# Designing a minibinder against an Asp23/Gls24 family protein

The binder covers a largely helical surface, with nonpolar side chains bordered by charged ones, on an Asp23/Gls24 family envelope stress response protein from Anaerobacillus.

Target sequence: MLRKKLEKGELSIFDDVIKIITGMAITEQDGVAVSTTSIKGKLLEKVKPVSNSIKINTMNEKIVIDVKVAITYGKDIPKAMQELQNLIKNHVELFTGFTVQKVNVIVNQIIIED

Starting binder, 64 residues: NEDAEELAEFAAQLMQLMEFMQITMDEYAASGDPEDKAKLEKFEKWMSRLEEIFEEVIEELEAS

Every structure and binding outcome here comes from computational prediction, not measurement. Each candidate edits the reference, the best design so far, beginning with the starting binder. Residues belong to the binder unless marked as the target's.

## Candidate 1

Following F20D, the target is predicted to be bound worse than by the reference. F20, on helix 1, rests against target L11 and T96. Aspartate gives no reliable pose, probably because a short, charged group replaces that nonpolar contact poorly.

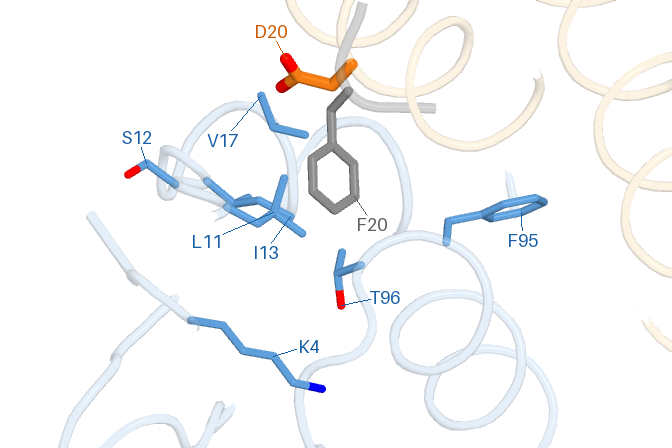
F20D near target L11 and T96, with the old side chain gray, the new orange and target residues blue. Dashes in these pictures mark polar contacts in a single prediction; the description keeps to bonds found in a majority of the models.

## Candidate 2

Our calculations indicate that F20Y, F43H and W46F strongly favor complex formation. Y20 adds target I13 and a hydrogen bond to the target's T96 backbone. On helix 2, H43 retains target L94 and F95, while F46 keeps target I21, M24, H91 and F95 but gives up A25 and the hydrogen bond to E28. The credit cannot be divided, and all three edits enter the reference.

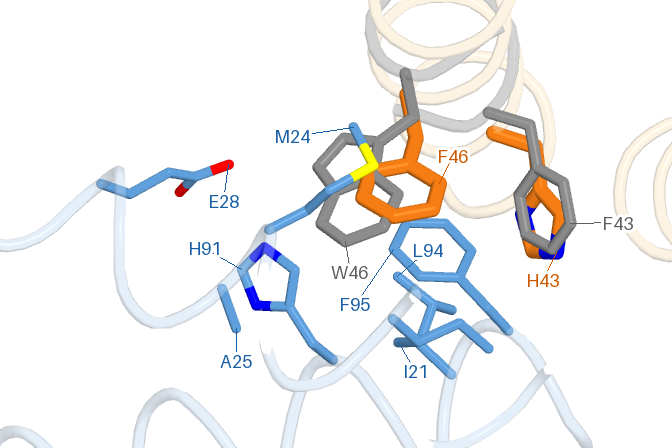
W46F and F43H beside target M24, H91, L94 and F95.

## Candidate 3

If you make E9R, Y20K and L50Q, predicted binding falls sharply, with no trustworthy pose. E9 sits near the like-charged target D16, Y20 against target L11 and I13, and L50 against target M24. Putting polar groups at those last two sites plausibly costs packing.

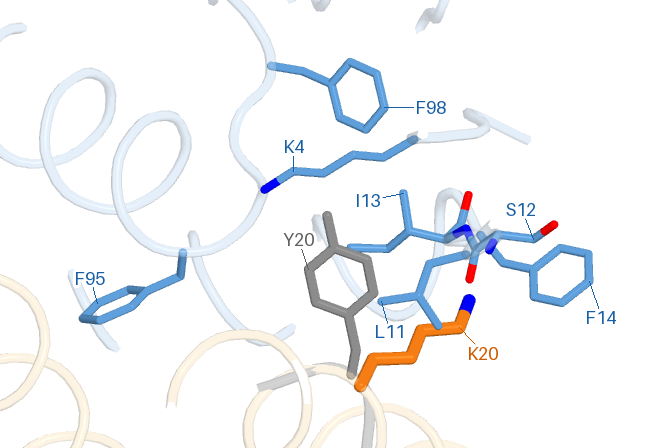
Y20K, overlaid on the reference pose, near target L11 and I13.

## Candidate 4

Following Q16A, F46R and R49N, the target is predicted to be bound far worse, and the pose is uncertain. Q16 only grazes the target. More likely, the harm comes from placing a charge in F46's nonpolar site or from losing R49's hydrogen bond to target T27 and salt bridge to target E28.

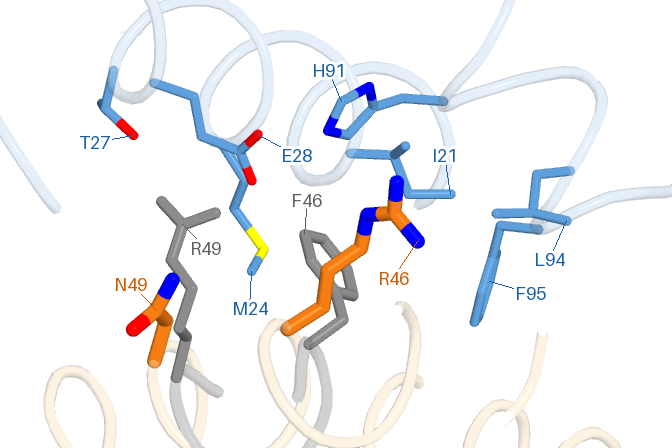
F46R and R49N near target M24, T27, E28 and F95.

## Candidate 5

Our calculations indicate that V57L disfavors complex formation. Valine, late in helix 2, just brushes target L43, whereas leucine packs against it. The contacts do not explain the decline.

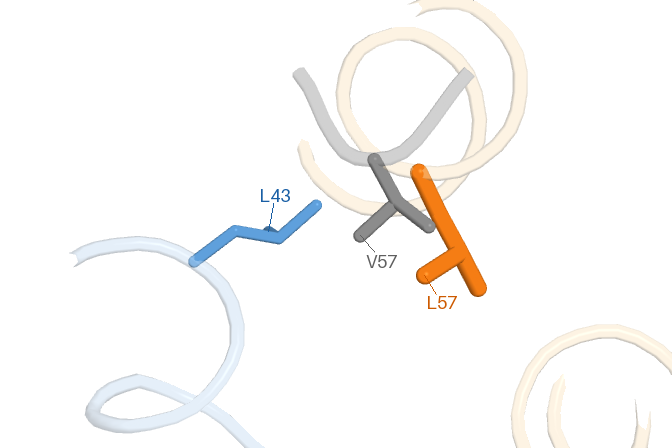
V57L beside target L43.

## Candidate 6

If you make E6K, M21R and K39F, predicted binding drops steeply and no dependable pose emerges. In the reference, E6 is peripheral, M21 meets target F95 and K39 lies against target L94. Arginine may suit the nonpolar contact at 21 poorly, but it is not tested alone.

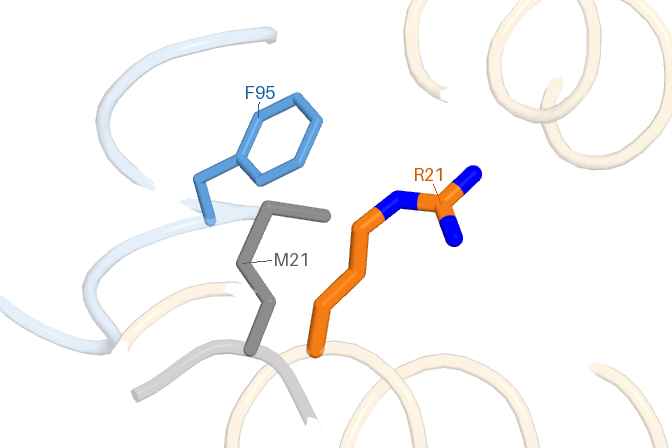
M21R beside target F95.

## Candidate 7

Following E27R, R49N and I53E, the target is predicted to be bound worse. Position 27 hardly engages the target either way. N49 keeps target M24 but loses T27 and E28, while E53 largely abandons isoleucine's packing on target M24 and V47. Either loss could matter.

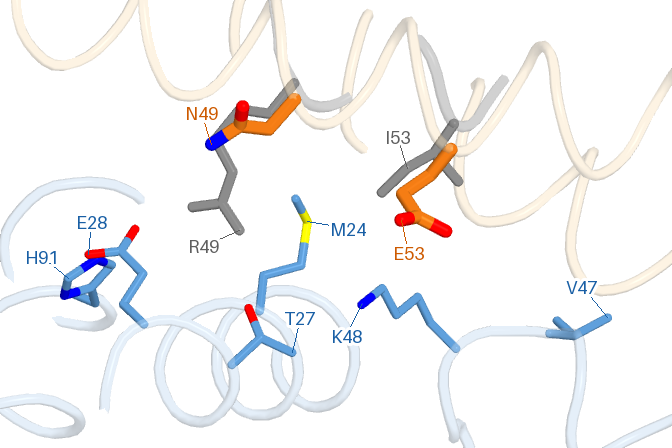
R49N and I53E near target M24, T27, E28 and V47.

## Candidate 8

Our calculations indicate that L17G and V57I strongly disfavor complex formation, leaving the pose unresolved. V57 is marginal, but L17 nestles among target V17, I20 and I21. Glycine removes that side chain and tends to destabilize helices, making it the likelier cause.

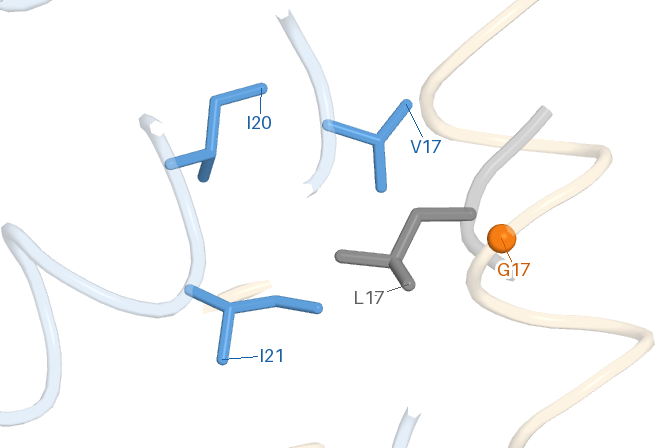
L17G facing target V17, I20 and I21.

## Candidate 9

If you make D3N, K42Y and R49F, predicted binding goes down sharply. Position 3 remains out of steady contact. Y42 adds hydrogen bonds to target E28 and H91, while F49 trades arginine's polar links for packing on target L43 and V47. The binder shifts, and L17 and Y20 lose contacts, apparently outweighing the gains.

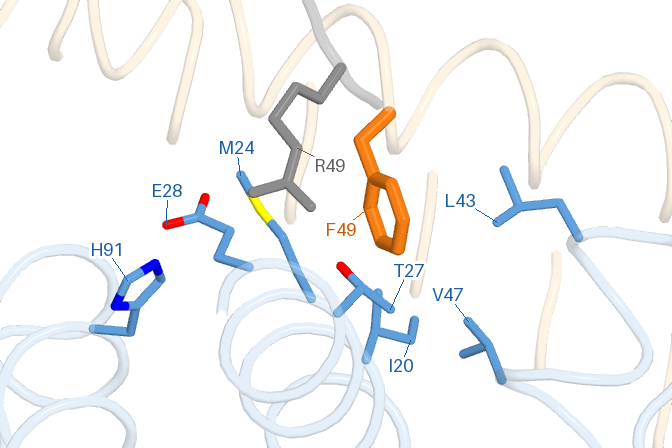
R49F among target M24, E28, L43 and V47.

## Candidate 10

Following L14Q, K39R and L50V, the target is predicted to be bound far worse. R39 and V50 keep their partners, target L94 and M24. Polar Q14, however, barely reaches target I20, which F10 also releases. Exposing that isoleucine may be the main cost.

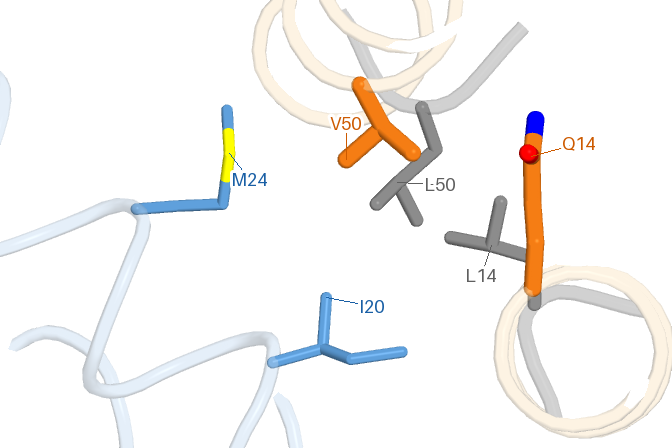
L50V and L14Q near target M24 and I20.

## Candidate 11

Our calculations indicate that L14Q, Y20T and F46Y weigh heavily against complex formation. No convincing pose results. Three packing sites change together: 14 becomes polar beside target I20, 20 loses its ring beside target L11, and 46 gains a hydroxyl near target F95.

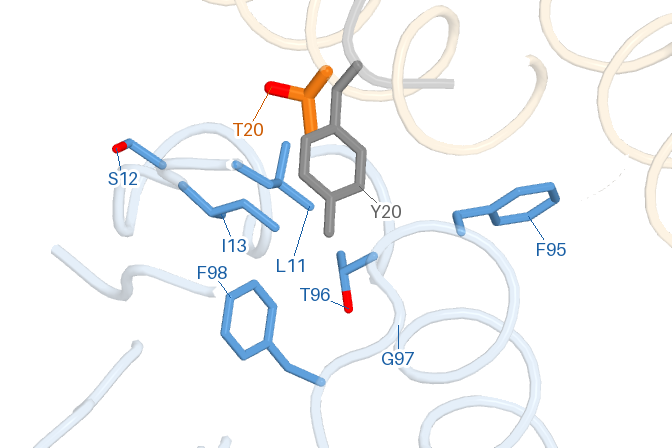
Y20T near target L11, I13 and T96.

## Candidate 12

If you make D3S, H43Q and F46P, predicted binding falls a long way. Position 3 still has no steady partner. Q43 hydrogen-bonds to the target's L94 backbone but leaves target F95, the only partner P46 retains. Proline probably also distorts helix 2, where K39 and R49 lose contacts.

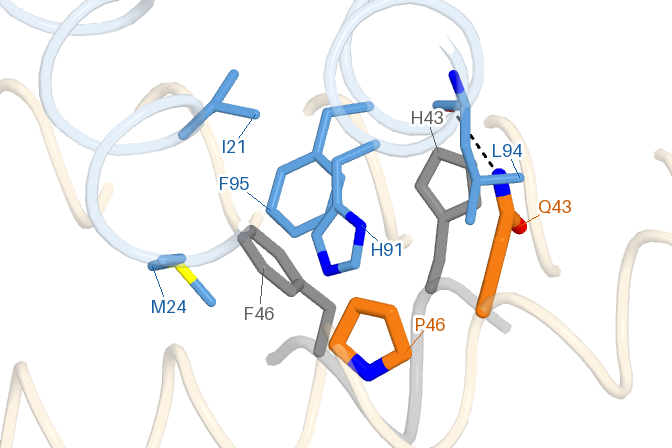
F46P and H43Q beside target H91, L94 and F95.

## Candidate 13

Following Y20H and I53M, the target is predicted to be bound much worse. Histidine, shorter than tyrosine, loses the backbone hydrogen bond and merely skims target F95 and T96. M53 keeps target M24 but loses V47. The pose moves, perhaps because both helices lose grip.

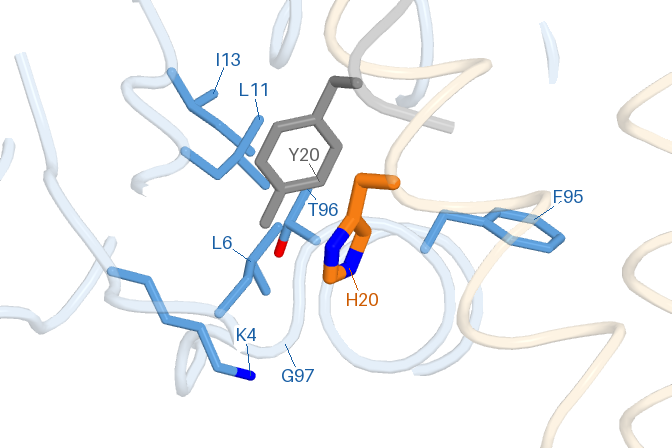
Y20H near target L11, F95 and T96.

## Candidate 14

Our calculations indicate that E9R favors complex formation. R9 has no steady partner, so the benefit probably comes from removing repulsion with target D16. F10 also gains target P49, and I53 gains target L43 and L44. E9R joins the reference, and its success alone points to the other edits as the problem in candidate 3.

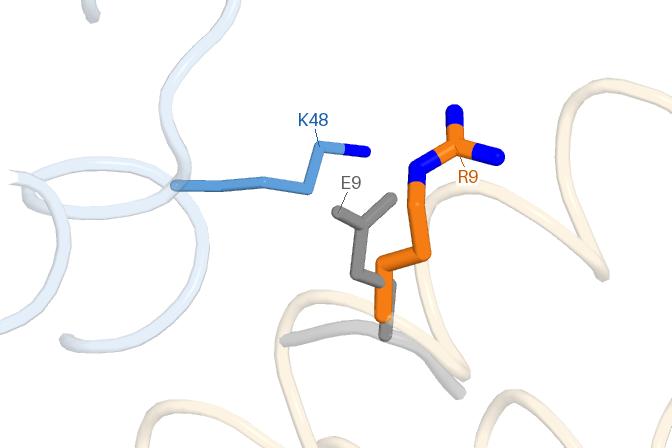
E9R near target K48.

## Candidate 15

If you make Q13V, E27A and R49G, predicted binding declines steeply. V13 adds packing on target I20 but cannot hydrogen-bond to target D16. G49 forfeits target T27 and E28, while position 27 has little contact to lose. The pose shifts, suggesting that the polar links help position the binder.

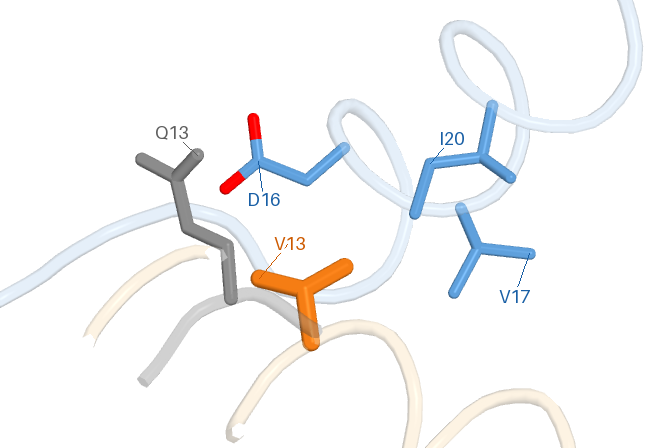
Q13V beside target D16, V17 and I20.

## Candidate 16

Following F10L, Q16S and Y20W, the target is predicted to be bound far worse. W20 spreads onto target K4 and F98 and moves its backbone hydrogen bond to target F95. Yet L10 keeps only P49 of phenylalanine's broad target patch, and S16 retreats from target F14 and V17. Those losses may outweigh any gain from the larger ring.

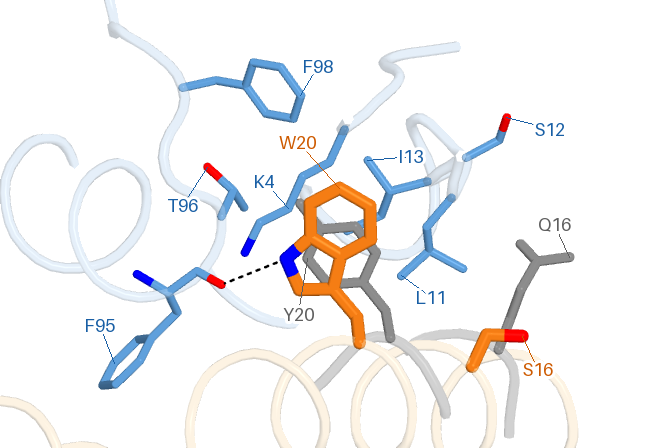
Y20W and Q16S, with target K4, L11, I13 and F98.

## Candidate 17

Our calculations indicate that A4V and I53V favor complex formation. Position 4 has no steady contact before or after, and the smaller V53 preserves packing on target M24, L43, L44 and V47. R49 regains a hydrogen bond to the target's M24 backbone, though H43 loses one to target L94. The contacts leave the gain largely unexplained, and both edits carry forward.

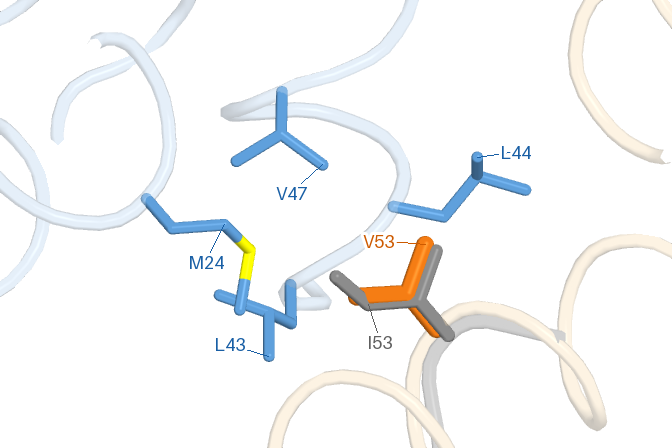
I53V among target M24, L43, L44 and V47.

## Candidate 18

If you make F46L and R49N, predicted binding goes down greatly. L46 holds only target F95, and N49 only target M24, which V53 now releases. Both replacements seem too small to reach their predecessors' other partners.

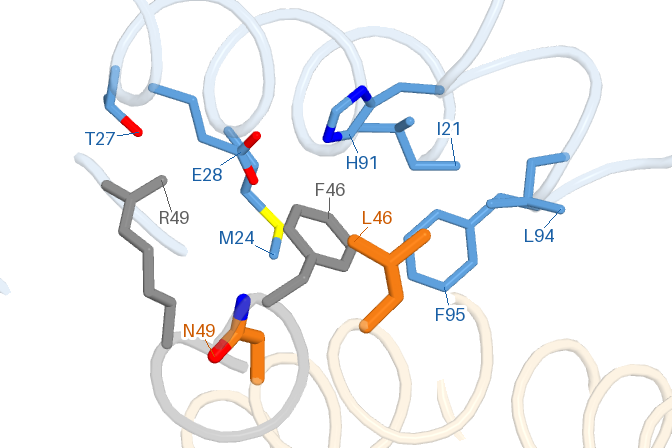
F46L and R49N near target M24, E28 and F95.

## Candidate 19

Following K42Y, F46M and V53K, the target is predicted to be bound far worse. Y42 adds target H91, but M46 loses target I21 and H91. K53 swaps valine's packing for target I20 and a hydrogen bond to the target's V47 backbone. The pose shifts and Q13 leaves target D16, plausibly because lysine fits the nonpolar site poorly.

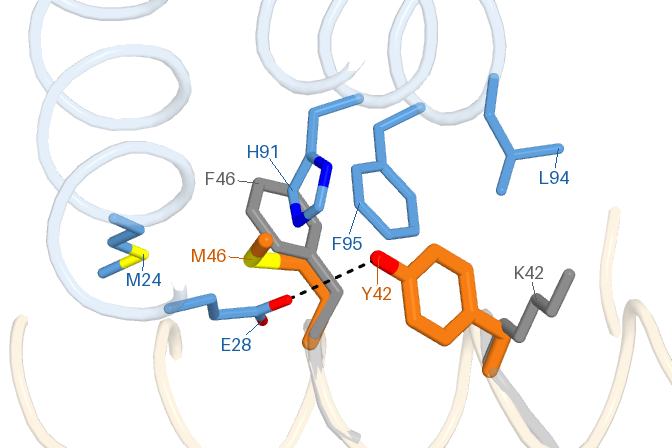
F46M and K42Y near target M24, H91 and F95, with the old binder overlaid on the new pose.

## What the predictions favor

Candidate 17 is the best overall, carrying A4V, E9R, F20Y, F43H, W46F and I53V. It is predicted to bind far better than the starting design, with a confidently modelled interface.

Final sequence: NEDVEELARFAAQLMQLMEYMQITMDEYAASGDPEDKAKLEKHEKFMSRLEEVFEEVIEELEAS

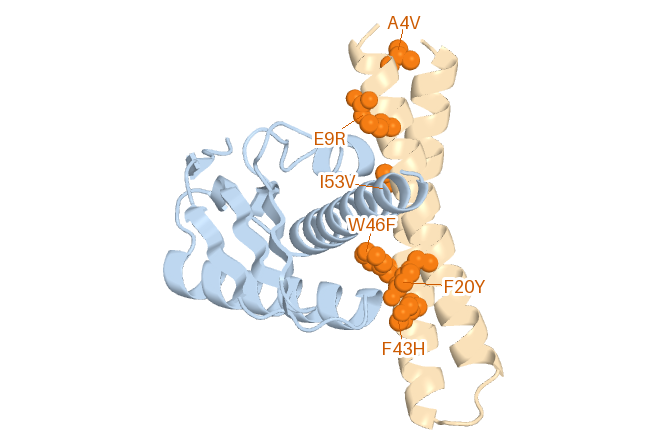
The final complex, with the target pale blue, the binder pale orange and side chains changed from the start as orange spheres.

The predictions favor a nonpolar core across both helices, although most evidence comes from combined edits. On helix 1, F10 spans target I20, L44 and V47, L14 and L17 cover the target's I20 region, and M21 meets target F95. On helix 2, the F46 ring lies among target I21, M24, H91 and F95, with H43 beside target L94, L50 on target M24 and a compact, branched V53 against target L43, L44 and V47.

Around this core, the models prefer polar groups with specific partners: Y20 for the target's T96 backbone, Q13 for target D16, and the long, positive R49 for target T27 and E28.

They disfavor an acid at position 9, charged or polar replacements in the core, glycine or proline at helical contact sites, and shorter residues at 20, 46 or 49. Added contact alone, as with leucine at 57, does not ensure better predicted binding.